# Shaping a nanobody against a Hoeflea DUF86 protein

The starting design is a 120-residue nanobody set against a mostly helical surface of a DUF86 domain-containing protein from an unclassified Hoeflea. All structures and binding outcomes here come from computation, not experiment.

Target sequence: MIDDPYLADMMKSMLAWCEKAETIASYQQLDSFRVDEIRQLALAKVVEQIGETAGRMLERWPDWVKANQQLRLIDAYAMRNRLVHGYDRIDLEILFYTARETVPQLAAQLRTILGGFDDKS

Starting nanobody: QVQLVESGGGLVQAGGSLRLSCAASGSTLYIIEMGWYRQAPGKQREVVATSFGWGLKEYADSVKGRFTISRDNDKNTVDLQMNNLKPEDTADYYCRAIALDEGLQESDYWGQGTQVTVSS

A model of the two together, with the target as the first chain:
């Protein structure tokens, strides 16, 4: 159990980004996503921000991240690196299914961990 | 430091299959990408397949539909299943990993290579 309000705030920030990704992708089909450039840009930005937040957690709480490998925060950061260095190298289909499948799993895990924090004064 | 060890190369007839495997070991724990590259005699090294992020996979056009990359993050291994092999696939195959240090600085690591020969 971790009682660090800064870590909890970082996880809440990541969860908020995850919820935005779920909203962007929740009612789209892949074919409609392929022609919706606004949603493509929004989703890419949101996934980038999830990874940026993961990078901050890796820097500040490396032992905690190692203890919570089920969150796959290394993979989240790797996604951010690809998005900022080579946008053309990421298939829209992969981005779409990442938001539909992987991000909801991360969100559920974050909710579970945050429910275990002592966030009362 | 990360050390990469490849296995599974050899001689196979055209149309056959091989499975390459690469295991990463060492003190670096943040491996963010693993992949396979190849180099035929007299040619530049080229990417064959990579696996990164939350299961993203990229393939050279020449191997799409024939090769499948798979990664095991728990064991830090990456495999390349090569089906319907052609003489043009003959090359030295190299495993590559990109890892992060504690300051999030990237470093490349390469294996020694494994030879694949596809006979007609």
């Amino acid at each position: 159990m971790i009682d660090d309000p800064y870590l909890a705030d970082m996880m809440k920030s990541m969860l908020a980004w995850c919820e935005k990704a779920e909203t962007i992708a929740s009612y789209q089909q892949l074919d409609s996503f392929r022609v919706d450039e606004i949603r493509q840009l929004a989703l890419a930005k949101v996934v980038e921000q999830i990874g940026e937040t993961a990078g901050r957690m890796l820097e500040r709480w490396p032992d905690w991240v190692k203890a919570n490998q089920q969150l796959r925060l290394i993979d989240a950061y790797a996604m951010r690196n690809r998005l900022v260095h080579g946008y053309d190298r990421i298939d829209l289909e992969i981005l779409f299914y990442t938001a539909r499948e992987t991000v909801p799993q991360l969100a559920a895990q974050l909710r579970t961990i945050l429910g275990g924090f002592d966030d009362k004064s | 430091q990360v050390q990469l060890v490849e296995s599974g190369g050899g001689l196979v007839q055209a149309g056959g299959s091989l499975r390459l495997s690469c295991a990463a070991s060492g003190s670096t724990l943040y491996i963010i990408e693993m992949g396979w590259y190849r180099q035929a005699p007299g040619k530049q090294r080229e990417v064959v397949a990579t696996s990164f992020g939350w299961g993203l996979k990229e393939y050279a056009d020449s191997v799409k539909g024939r090769f499948t990359i798979s990664r095991d993050n728990d064991k830090n291994t990456v495999d390349l299943q090569m089906n319907n092999l052609k003489p043009e696939d003959t090359a030295d195959y190299y495993c590559r990993a990109i890892a992060l240090d504690e300051g999030l600085q990237e470093s490349d690591y390469w294996g020694q290579g494994t030879q694949v020969t596809v006979s007609s």

Numbering runs sequentially along each chain, not by an antibody scheme. All three binding loops touch the target. In CDR1, Tyr30 lies against target Leu58, Lys66 and Ile74. In CDR2, Trp54 nestles among target residues including Asp75, Ala76, Met79 and Thr102. Nanobody Glu33 and Glu58 form salt bridges with target Arg82, while CDR3 reaches target Tyr77 and Asn81.

Each variant is built on, and compared with, the current lead, initially this design. Substitutions always refer to the nanobody.

## Y30W

Y30W is predicted to improve binding. Tryptophan keeps this CDR1 position's contacts with target Leu58, Lys66 and Ile74 and adds Pro62, so its larger ring probably covers more nonpolar surface. This variant becomes the current lead.

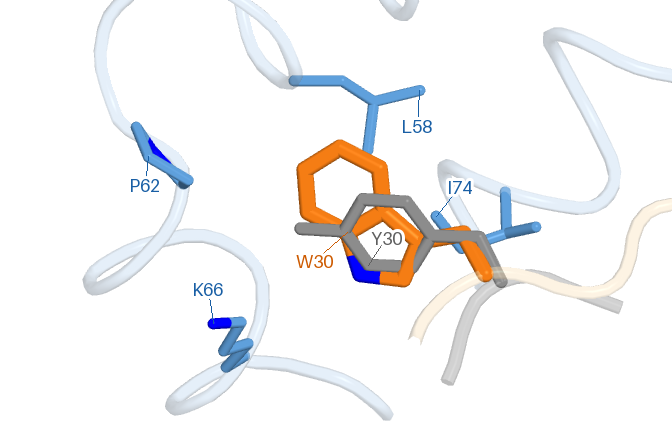
Y30W beside target Leu58, Pro62, Lys66 and Ile74, with the old side chain gray, the new one orange and target residues blue. These views use one predicted model apiece and draw its polar contacts as dashes; the text follows the consensus of the predictions, so the two can differ.

## I32L

With I32L, predicted affinity is essentially unchanged. Leucine extends this CDR1 contact from target Ala78 to Ile74 and Tyr77, but nanobody Leu104 loses Tyr77. Gains and losses may cancel, and Ile32 stays.

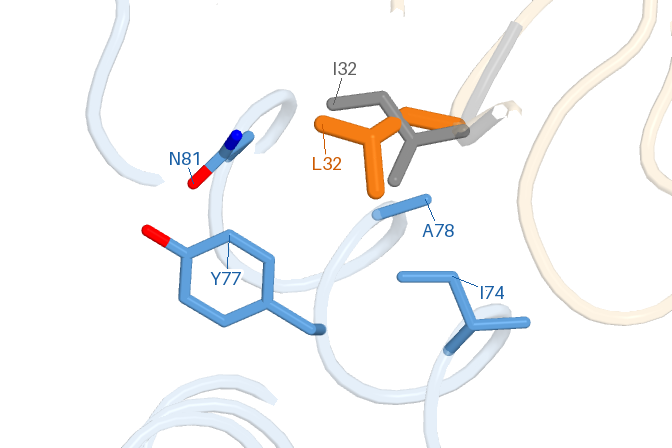
I32L near target Ile74, Tyr77, Ala78 and Asn81.

## I32M + G53E + W54Q + L100V

For I32M + G53E + W54Q + L100V, predicted binding is much weaker. The model cannot place this variant reliably, so its contacts are unknown. Removing the Trp54 ring and introducing a negative charge near target Asp75 are plausible causes, but neither is isolated here. The set is discarded.

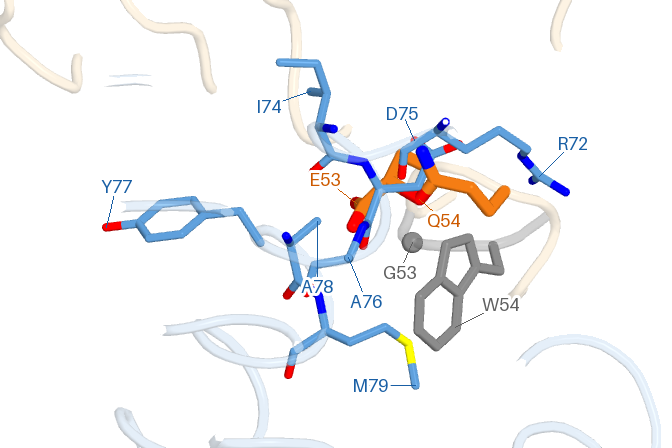
W54Q and G53E laid onto the earlier design's pose, near target Arg72, Asp75, Ala78 and Met79.

## L29K + I31V + F52Y + G53A

L29K + I31V + F52Y + G53A leaves predicted binding about level. In CDR2, Ala53 fits against target Asp75, Ala78 and Met79, which glycine only grazed, and Tyr52 still meets target Arg82. In CDR1, Lys29 loses target Lys66 and Val31 remains peripheral. None of the four is kept.

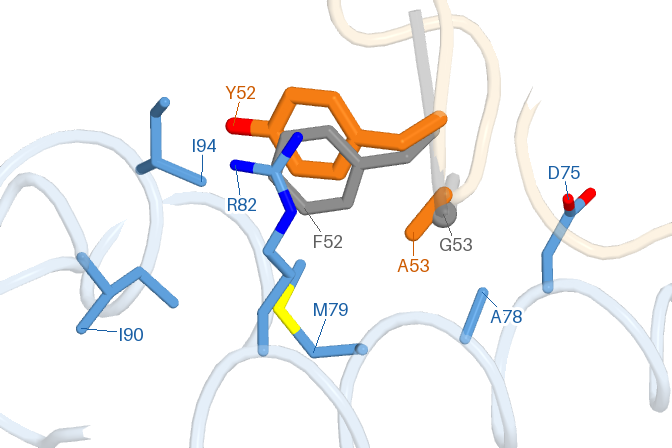
G53A and F52Y with target Asp75, Ala78, Met79 and Arg82.

## E106F

E106F makes the nanobody far less likely to bind, by the model. This CDR3 position trades a hydrogen bond to target Asn81 for simple packing against it. Nanobody Trp30 also loses target Pro62, and Leu104 loses target Gly55 and Tyr77. In this setting the ring seems to disturb the wider fit, and Glu106 stays.

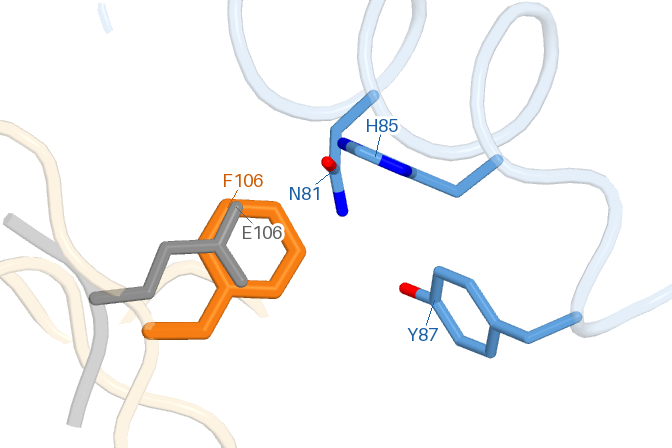
E106F near target Asn81, His85 and Tyr87.

## W54Q

Predicted affinity is lower with W54Q. Tryptophan hydrogen-bonds to the backbone of target Arg72 and touches that residue along with Asp75, Ala76, Met79, Thr98, Thr102 and Val103. Glutamine only rests against Arg72. A flexible polar side chain apparently cannot fill this pocket, so the lead keeps its ring.

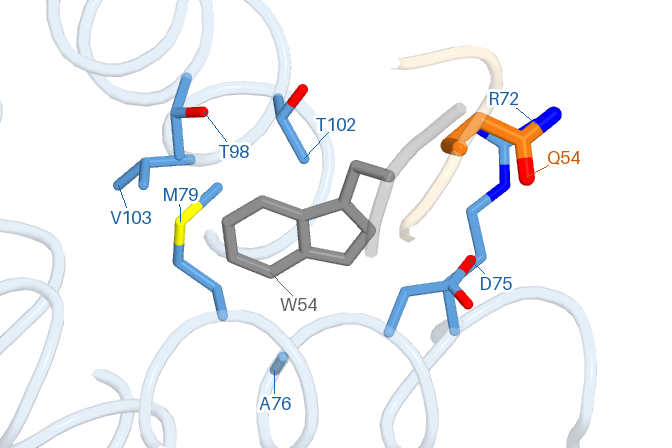
W54Q among target Arg72, Asp75, Ala76, Met79 and Thr102.

## W30I + I32T + W54F + Q105E

Together, W30I + I32T + W54F + Q105E are predicted to impair binding. Ile30 retains only target Ile74 from tryptophan's broad patch, while Thr32 still meets target Ala78. Phe54 occupies most of its pocket, and position 105 has no lasting contact before or after. The cause cannot be pinned on one substitution, and the lead is unchanged.

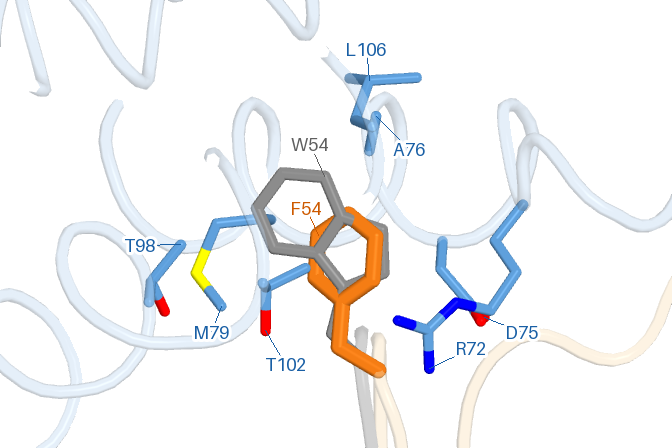
W54F with target Arg72, Asp75, Ala76, Met79 and Thr102.

## E58F

E58F gives weaker predicted binding. This CDR2 glutamate pairs with target Arg82, though it also sits near the like charge of target Asp88. Phenylalanine finds no stable partner, so the salt bridge seems to be lost for nothing in return. Glu58 is retained.

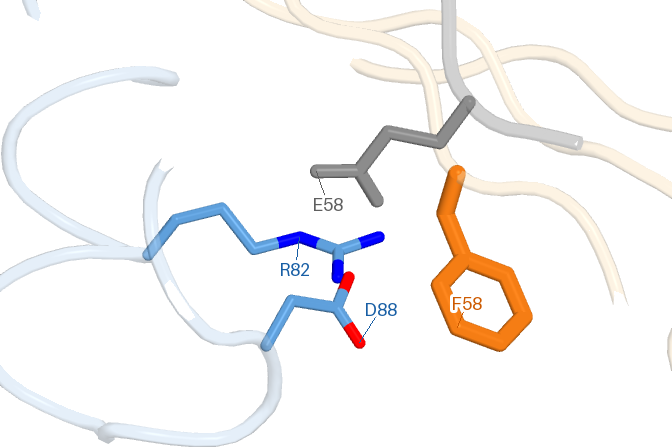
E58F near target Arg82 and Asp88.

## L29M

L29M makes little difference to predicted affinity. Methionine gives up leucine's contact with target Lys66, as lysine did earlier, suggesting that this CDR1 contact matters little. The lead keeps Leu29.

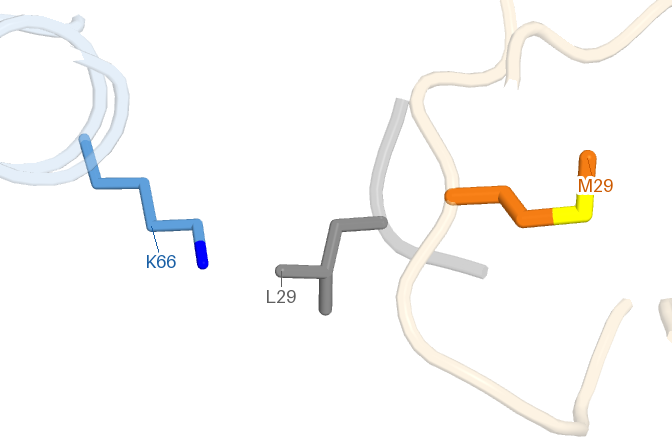
L29M beside target Lys66.

## F52L + G53P + W54F + L56F

With F52L + G53P + W54F + L56F, predicted binding is stronger. Leu52 preserves the contact with target Arg82, and Pro53 settles against target Asp75 and Ala78. Phe54 stays in the pocket, its backbone hydrogen-bonding to target Asp75. Phe56 adds target Tyr97 and Thr98 to leucine's contacts with Met79 and Ile94.

Broader packing, and perhaps a loop stiffened by proline, could explain the gain, but the credit belongs to the group. This remodelled CDR2 passes into the current lead.

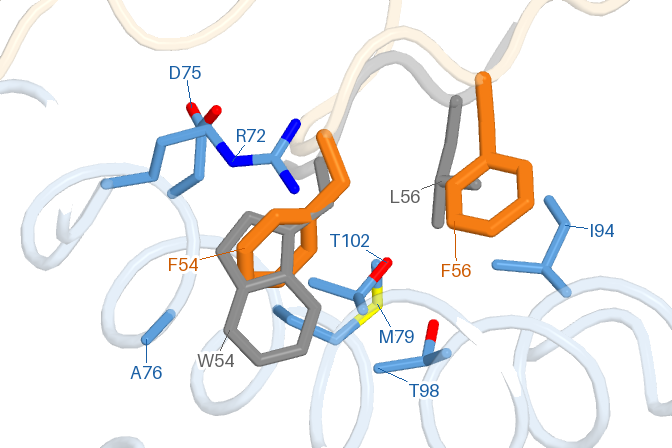
W54F and L56F against target Asp75, Met79, Ile94, Thr98 and Thr102.

## P53S + F56L + G103S + L104R

P53S + F56L + G103S + L104R sharply lowers predicted affinity. Ser53 swaps packing for a hydrogen bond to target Asp75, and Leu56 holds only target Ile94. In CDR3, Ser103 remains marginal, while Arg104 forms salt bridges with target Glu52 and Glu59 but approaches target Arg56 and loses target Leu58. The new polar contacts appear not to repay the lost packing, and the set is dropped.

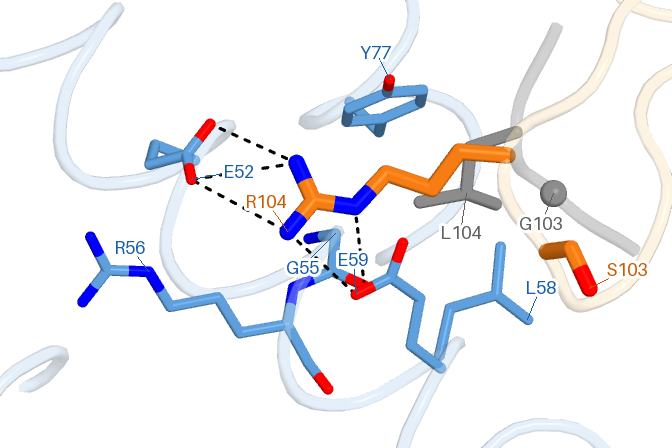
L104R and G103S near target Glu52, Arg56, Leu58, Glu59 and Tyr77.

## F56S

F56S is predicted to impair binding severely. Serine touches target Ile94 but cannot reach Met79, Tyr97 or Thr98. Because it is the only substitution, this is good evidence that the lead depends on a large side chain here. Phe56 stays.

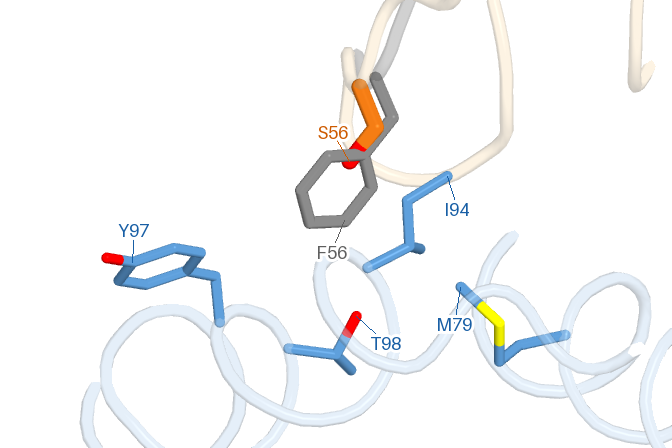
F56S with target Met79, Ile94, Tyr97 and Thr98.

## F54Y

After F54Y, the nanobody is about as likely to bind, by the model. Tyrosine keeps the ring's packing and adds hydrogen bonds to target Arg72 and the backbone of Ala76. These may only offset the cost of taking a hydroxyl out of water. The lead retains Phe54.

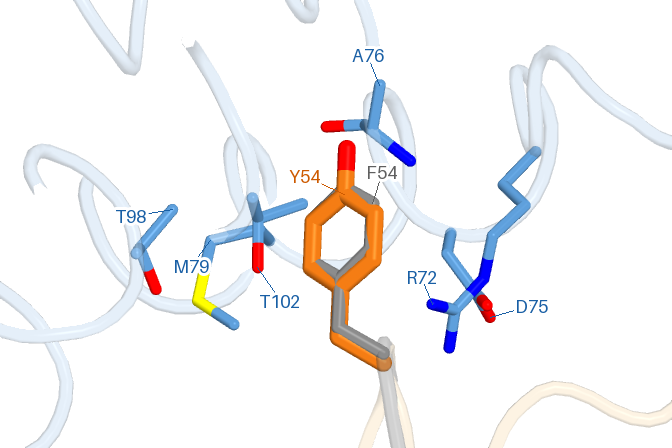
F54Y among target Arg72, Asp75, Ala76, Met79 and Thr102.

## W30I + I32T + E58L + E106F

Predicted affinity is higher for W30I + I32T + E58L + E106F, which becomes the current lead. Ile30 again holds only target Ile74, and Thr32 meets target Ala78. In the remodelled loop, Glu58 lay near target Asp91 with no salt bridge to Arg82. Leucine removes that likely repulsion and packs against target Asp91 and Ile94. Phe106 gives up the hydrogen bond to target Asn81 but now lies across Tyr77, Ala78 and Asn81.

Three of these substitutions appeared in earlier variants with weaker predicted binding, so context evidently matters. The smaller CDR1 side chains may leave room for Phe106, though no variant tests this alone.

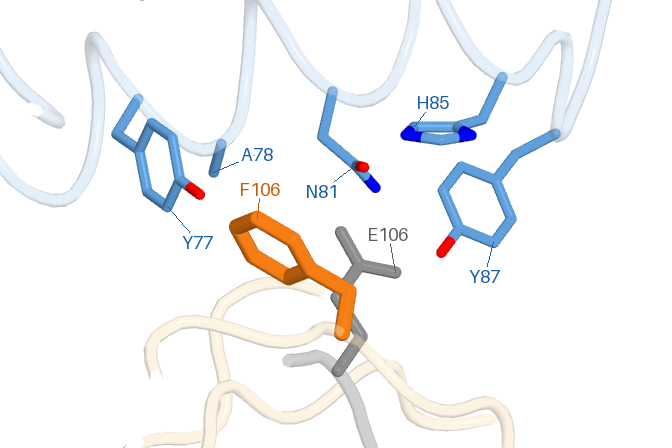
E106F with target Tyr77, Ala78, Asn81, His85 and Tyr87.

## L104Y

L104Y has no clear effect on predicted binding. Tyrosine keeps target Leu58 and Glu59 and the backbone hydrogen bond to target Tyr77, while exchanging packing on Tyr77 for Pro62. The trade looks even, and Leu104 remains.

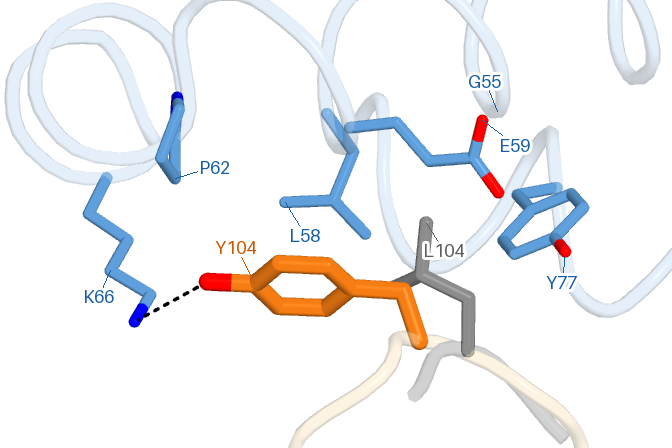
L104Y near target Leu58, Glu59, Pro62 and Tyr77.

## I30A + P53I + F54N + F106R

I30A + P53I + F54N + F106R yields far weaker predicted binding. All four new side chains merely brush the target, the pose shifts, and nanobody Phe56 loses target Met79 and Thr98. Removing two aromatic anchors at once probably contributes, though individual effects cannot be separated. The variant is set aside.

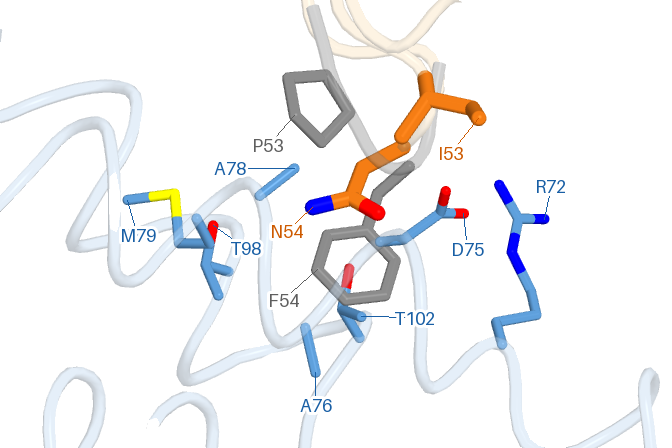
F54N and P53I near target Arg72, Asp75, Ala78, Met79 and Thr102.

## The final design

The best design overall carries Y30I + I32T + F52L + G53P + W54F + L56F + E58L + E106F. Its predicted binding is much stronger than that of the start, and its interface is modelled with confidence.

Final nanobody: QVQLVESGGGLVQAGGSLRLSCAASGSTLIITEMGWYRQAPGKQREVVATSLPFGFKLYADSVKGRFTISRDNDKNTVDLQMNNLKPEDTADYYCRAIALDEGLQFSDYWGQGTQVTVSS

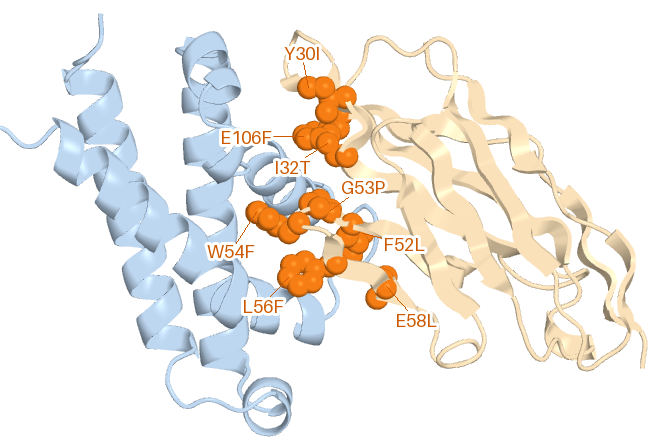
The final complex, with the target pale blue, the nanobody pale orange and side chains that differ from the start as orange spheres.

## What this target wants

The predictions favor two aromatic anchors in CDR2. Nanobody position 54 suits tryptophan, phenylalanine or tyrosine in the pocket around target Ala76, Met79 and Thr102. Position 56 suits phenylalanine spanning target Met79, Ile94, Tyr97 and Thr98. Polar replacements such as Gln54 and Ser56 are the clearest things to avoid.

Around these anchors, the favored design uses Pro53 against target Asp75 and Ala78, and nonpolar Leu100, Leu104 and Phe106 around target Tyr77. Its salt bridges join nanobody Glu33 to target Arg82 and nanobody Arg96 to target Asp88, though neither position was varied.

Nanobody positions 30, 58 and 106 depend on their surroundings. In the model, giving up a glutamate's polar bond is costly when little replaces it, whereas nonpolar residues at 58 and 106 work within a combination that lets them pack. Extra hydrogen bonds or salt bridges do not guarantee higher predicted affinity, and are best not bought at the expense of close packing.